# Minibinder designs against a bacterial arginine repressor

The target is a bacterial arginine repressor.

Target sequence: MEEHTRLRKNERQQHVLNIVSAGNVGSQDQIVEMLAKHGFAATQASVSRDLDELEITKVNGRYVRVANAAAGMPYGNIFIGTAGDSLTVVKCGAGLASALAVKIDAANLDGIVGTIAGDDTIFIAVTGKSVQKRVNRGLRELFDV

Starting binder: SRRARFRRRAADLLVRLAMVGGIPLEELLEEVRELMRRFFPEFSEEEVEELAREVTRRYRAAQ

All structures and effects on binding described here are estimates from computational prediction, not measured results.

1. Should F6Y and F39Y be made in the starting binder, recognition of the target is predicted to deteriorate. In helix 1, F6 lies against target I116, A117 and G118, and tyrosine loses A117. In helix 2, Y39 keeps the old contacts with target F79, G81, V89 and K91 and adds a hydrogen bond to the T82 backbone. That bond may not repay the cost of bringing hydroxyls into largely nonpolar surroundings. The starting binder remains the parent sequence.

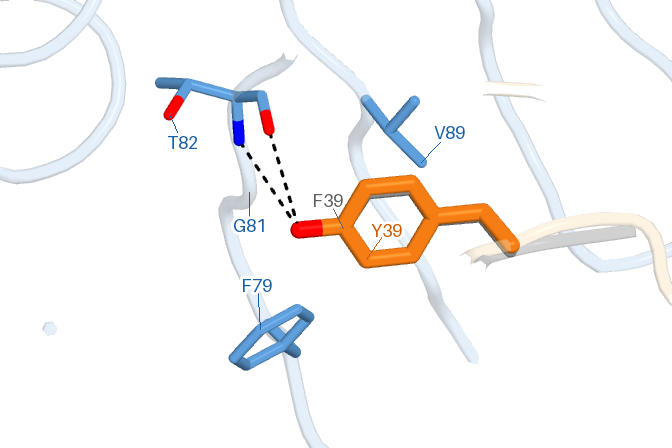
F39Y beside target F79, G81, T82 and V89, with the old side chain gray, the new one orange and target residues blue. Throughout, dashed lines are the polar contacts of just the one model drawn; the text follows the consensus of the predictions, so the two can differ.

2. All told, the F6L/E34L variant is expected to bind the target much more weakly. L6 loses the ring's hold on target I116 to G118, and L34, in helix 2, gives up the glutamate's contact with target A83. Binder E31 and F39 also lose hydrogen bonds. Leucine may lack the reach and flat face needed at position 6, though either replacement could be responsible.

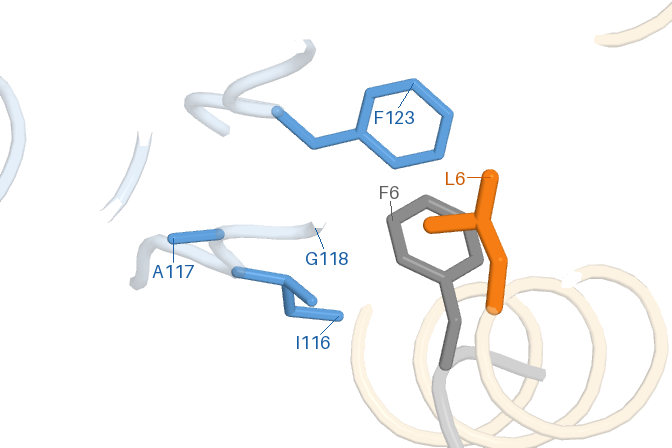
F6L with target I116, A117, G118 and F123.

3. According to the prediction, L17V, L35A and R38E make the binder worse at holding the target. In helix 1, V17 trades target A125 for V113. In helix 2, L35 touches target A83, L87, V89 and F123, whereas alanine reaches only F123, and E38 forfeits the arginine's hydrogen bond to the T82 backbone. Binder M36 and F40 now meet F123, but apparently this does not compensate.

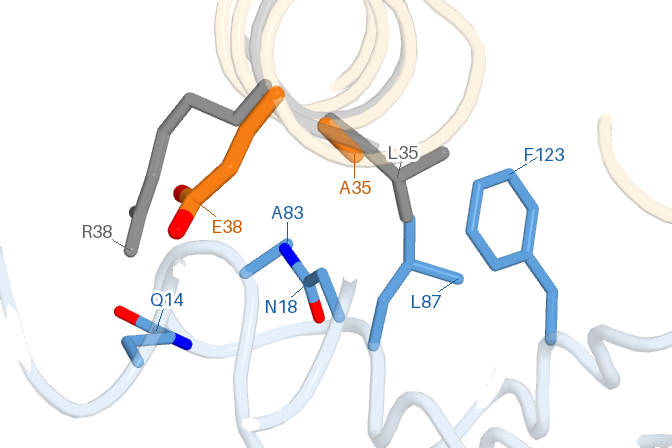
L35A and R38E near target Q14, N18, A83, L87 and F123, with the old binder superposed on the new pose.

4. Should L17I and F39Y be made, predicted recognition deteriorates sharply. I17 still touches target A125. Y39 again bonds to the target's T82 backbone, but now loses F79, V89 and K91, while binder R38 loses its own bond to T82. Both designs containing Y39 fare poorly, which suggests that the hydroxyl is unwelcome, although it is never tested alone.

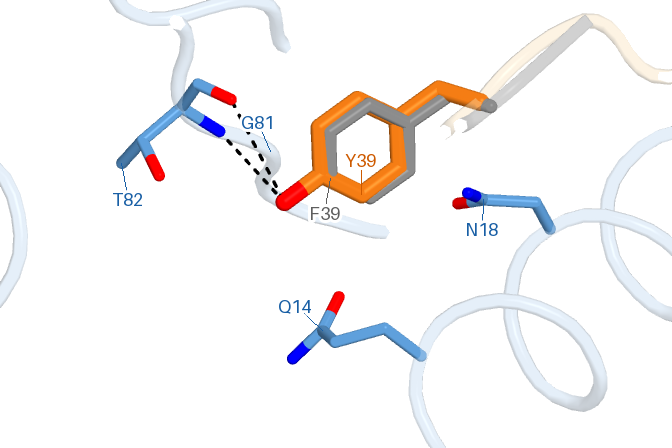
F39Y with target Q14, N18, G81 and T82, with the old binder overlaid on the new pose.

5. All told, the R16Y/L35A variant binds the target more weakly in the model. In helix 1, R16 only grazes target V113 and G114, and tyrosine settles against V113. A35 again retains only target F123, which binder M36 and F40 also come to touch. The new aromatic contact seems insufficient to offset the losses, among them the contact of binder E34 with target A83.

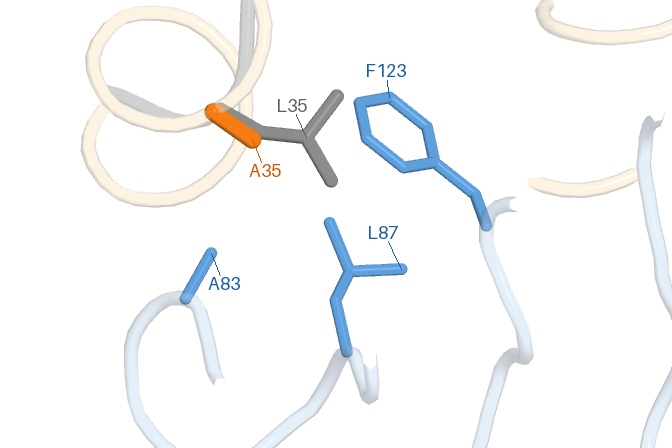
L35A with target A83, L87 and F123, the old binder being superposed on the new pose.

6. According to the prediction, L35A, R38E and F40Q make the binder better at holding the target. A35 and E38 give up the same contacts as in design 3. In the loop after helix 2, however, Q40 touches both target T121 and F123, where F40 touched only T121, and binder M36 and F39 gain contacts with target F123 and K91, respectively. A flexible, polar glutamine may suit this edge better than a ring, but this design also differs from design 3 in keeping L17. It becomes the parent sequence.

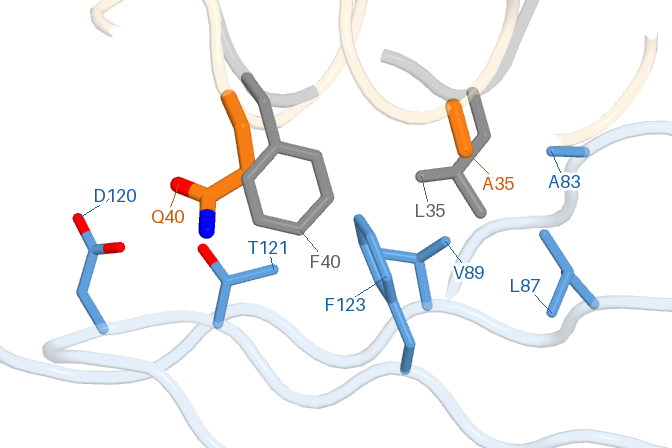
L35A and F40Q with target A83, L87, V89, D120, T121 and F123.

7. Should D12R and V20I be made, recognition is expected to improve. Both lie in helix 1, and position 12 has no lasting contact with the target as either residue. V20 merely brushes target T127, whereas the larger isoleucine rests against both T127 and V113, the latter no longer touched by binder L17. Better nonpolar filling is a plausible explanation, though an indirect effect of R12 is possible. Both replacements are carried forward.

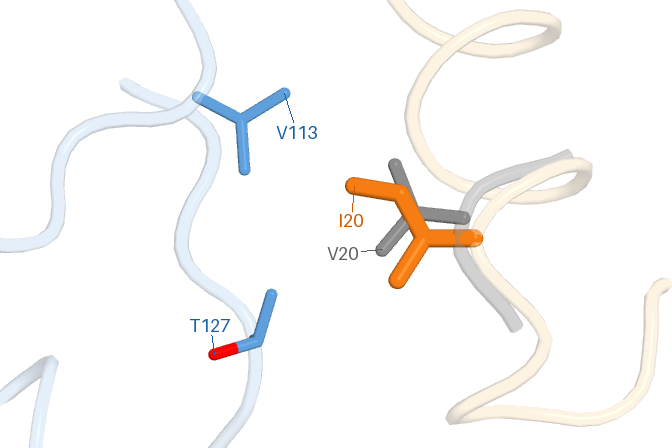
V20I with target V113 and T127, with the old binder overlaid on the new pose.

8. All told, the E38D/F39S/E42L variant is predicted to bind far more weakly. The model cannot place it reliably, so only the old contacts can guide us. E38 scarcely meets the target, and E42, in the loop, sits near the like-charged target D120. F39, by contrast, rests on target F79, V89 and K91, so exchanging its ring for a small polar serine is the likeliest cause.

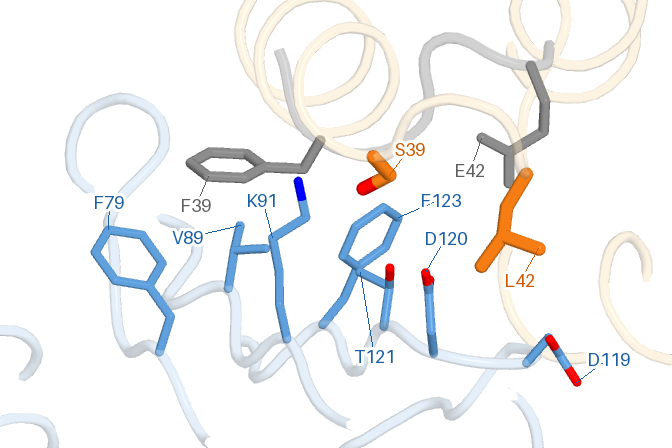
F39S and E42L with target F79, V89, K91, D119, D120, T121 and F123.

9. According to the prediction, F6N and I23G make the binder much worse at holding the target. In the parent sequence F6 covers target I116, A117, G118 and F123, and asparagine holds none of them. Binder R2 also loses its salt bridge to target D119, and R9 its contact with I116. I23 only skims target S86, so the missing ring probably matters more, though glycine could loosen the loop after helix 1.

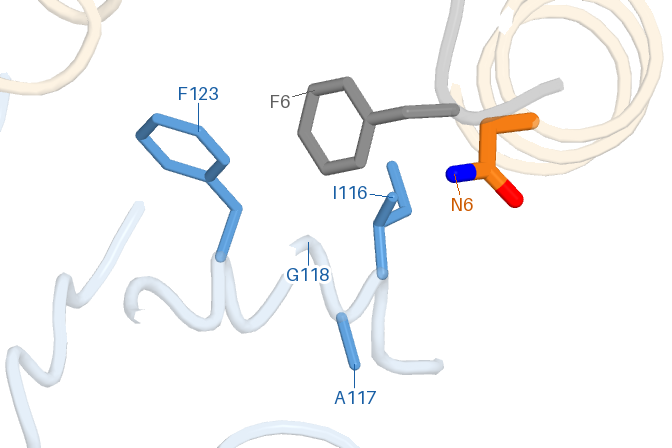
F6N with target I116, A117, G118 and F123.

10. Should A10S, R16H and E31A be made, modelled recognition deteriorates greatly. In helix 1, S10 loosens the alanine's contact with target I116, and H16, like arginine, hardly engages V113. The larger change is in helix 2, where E31 hydrogen-bonds to the backbone of target D85 and S86 and to the S86 side chain. Alanine cannot make these bonds, which seem to be worth the repulsion between the glutamate and D85.

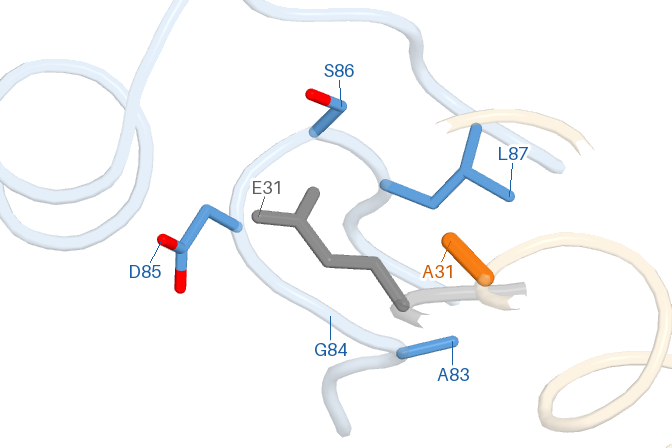
E31A with target A83, G84, D85, S86 and L87.

11. All told, the L14E/E38Q variant is expected to bind much more weakly. L14, in helix 1, only brushes target L87, but with these replacements the whole binder shifts. E14 and Q38 form backbone-mediated hydrogen bonds with target A117 and N18, respectively, while binder F6 leaves I116 and A117 and the R2 salt bridge breaks. A charge at position 14 may disturb the nonpolar face that seats the helix.

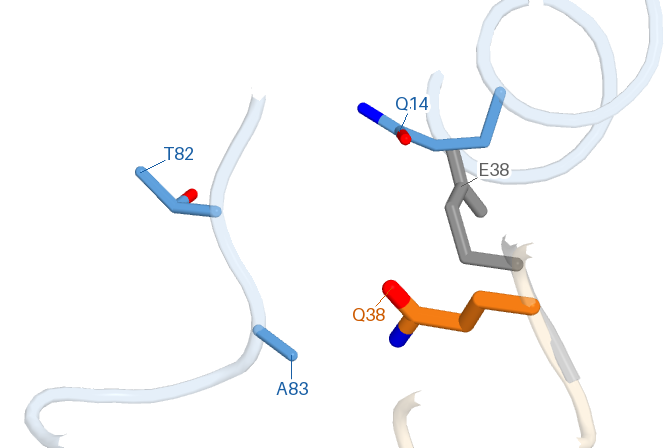
E38Q with target Q14, T82 and A83.

12. According to the prediction, F6L, F39S and E42S leave the binder far worse at holding the target. No dependable bound arrangement emerges. The design removes the rings that cover target I116 to G118 on one side and F79 and V89 on the other, echoing designs 2 and 8. Any relief from removing the charge near target D120 is presumably swamped.

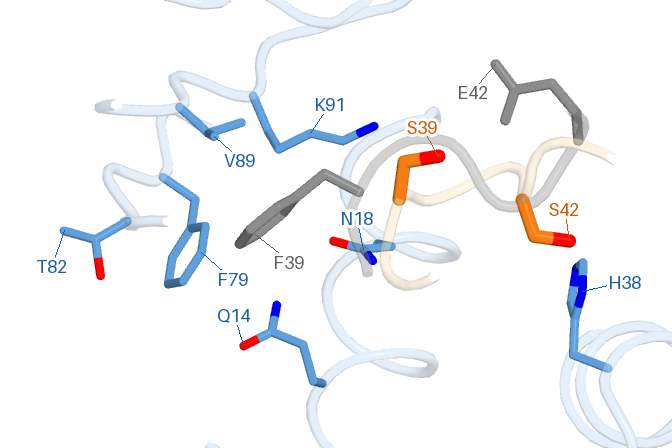
F39S and E42S with target Q14, N18, H38, F79, T82, V89 and K91, the variant being superposed on the earlier design's pose.

13. Should V32Q and V55I be made, recognition is predicted to improve. Position 32, in helix 2, only grazes target L87 before and after, and position 55, in helix 3, makes no persistent target contact. Binder E31 gains target A83 and is no longer close to the charge of D85, but I20 loses target T127 and Q40 loses a hydrogen bond to T121. The contacts do not clearly explain the gain, which may come from adjusted packing within the binder. This is the new parent sequence.

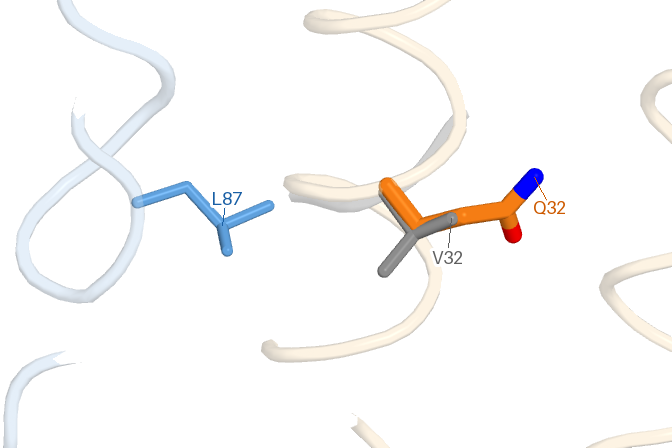
V32Q beside target L87.

14. All told, the L13F/E34L variant binds far more weakly in the model. In helix 1, L13 lies along target G114, T115, I116 and A125. Phenylalanine keeps these and adds F123, while L34 retains target A83. Yet binder F6 loses target I116, R16 its hydrogen bond to the V113 backbone, and L17 its contact with T127. The ring may wedge the helix out of position, although E34L also featured in the weaker design 2.

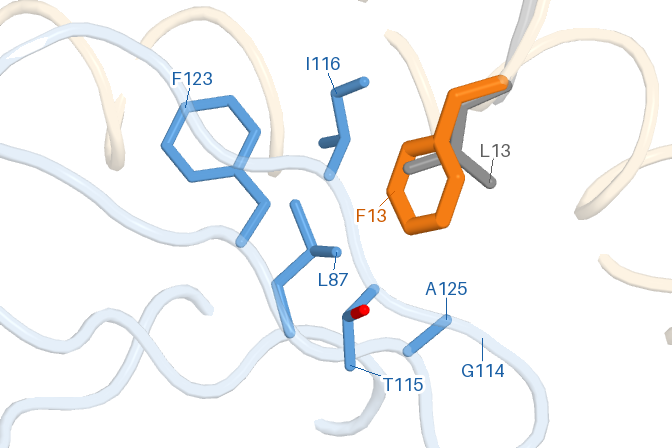
L13F with target L87, G114, T115, I116, F123 and A125, with the old binder overlaid on the new pose.

15. According to the prediction, R2H, L13D and R16F make the binder much worse at holding the target. Near the start of helix 1, H2 touches target D119 but lacks the arginine's salt bridge. D13 keeps only target I116, and F16 swaps a hydrogen bond to the V113 backbone for simple packing. A carboxylate on the leucine's nonpolar patch is probably costly, but all three replacements give something up.

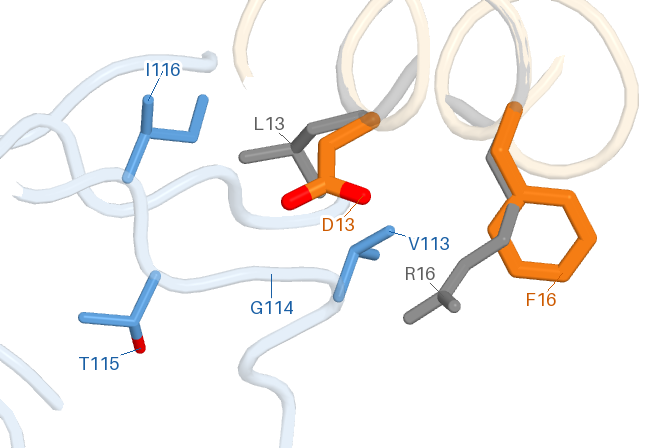
L13D and R16F with target V113, G114, T115 and I116, with the old binder superposed on the new pose.

16. Should L13A and E31K be made, recognition is expected to deteriorate severely. The model finds no trustworthy placement. Alanine is probably too small to span target G114 to I116 and A125. Lysine might seem a good partner for target D85, but it cannot accept the hydrogen bonds that E31 presumably takes from that loop.

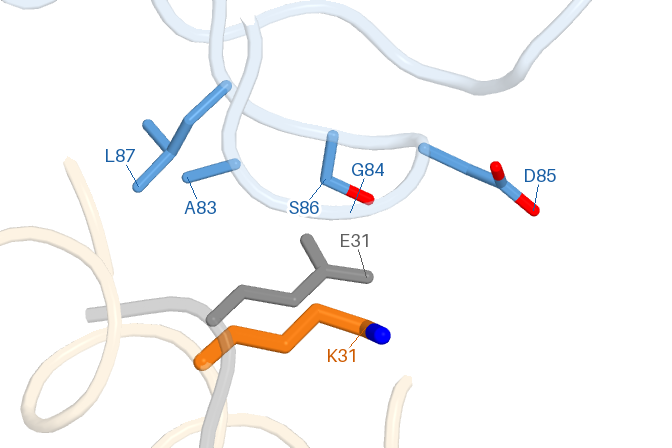
E31K with target A83, G84, D85, S86 and L87.

17. All told, the E31R/E42V variant is predicted to bind far more weakly. Its position on the target is again uncertain, this time with L13 intact. Valine removes the charge near target D120, while arginine, a hydrogen-bond donor, replaces the acceptor facing target D85 and S86. Together with designs 10 and 16, this suggests that the loop favors an acceptor over a complementary charge, although position 42 never changes alone.

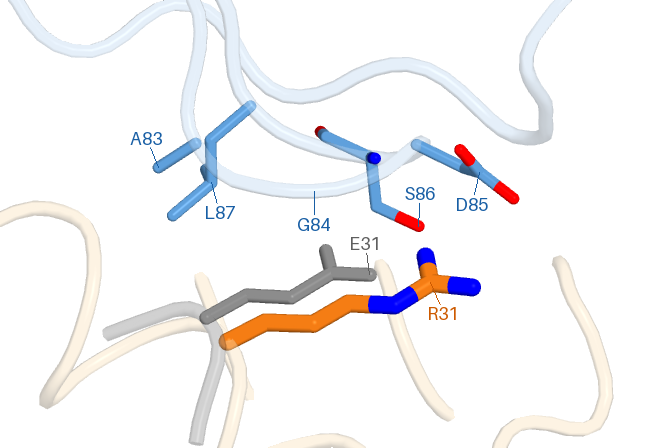
E31R with target A83, G84, D85, S86 and L87, the variant being overlaid on the earlier design's pose.

The best binder overall is design 13, which carries D12R, V20I, V32Q, L35A, R38E, F40Q and V55I. It has a confidently modelled interface and is predicted to bind far better than the starting binder.

Final binder: SRRARFRRRAARLLVRLAMIGGIPLEELLEEQREAMREFQPEFSEEEVEELAREITRRYRAAQ

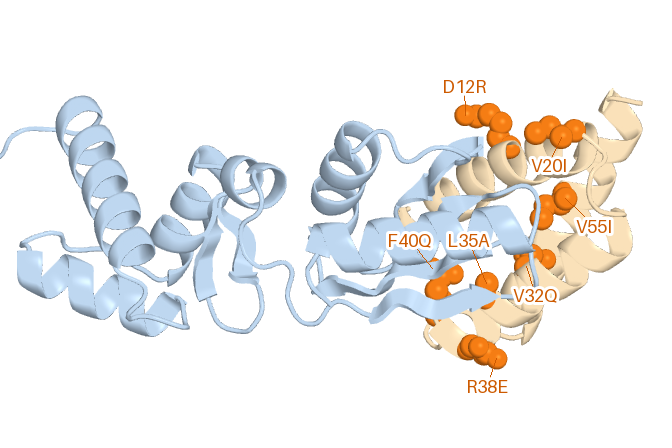
The final complex, with the target pale blue, the binder pale orange and the side chains that differ from the start as orange spheres.

The predictions favor a binder that lays two helices across the target's strands, though every replacement was tested in combination, so individual roles are inferred. Helix 1 wants phenylalanine at 6 over target I116 to G118 and F123, leucine at 13 along G114 to I116 and A125, and nonpolar residues such as L14, L17 and I20. Its R2 and R16 supply a salt bridge to target D119 and a hydrogen bond to the V113 backbone. Helix 2 wants glutamate at 31 for the target's D85 and S86, and phenylalanine at 39 against F79, G81, V89 and K91. Binder A35, M36 and Q40 gather around target F123, with the small alanine favored only in the design that also introduced E38 and Q40.

The predictions argue against smaller or more polar residues at 6 and 39, a ring, alanine or charge at 13, a charge at 14, and leucine at 34. They also disfavor exchanging E31 for alanine or a basic residue, however tempting the neighboring target aspartate looks.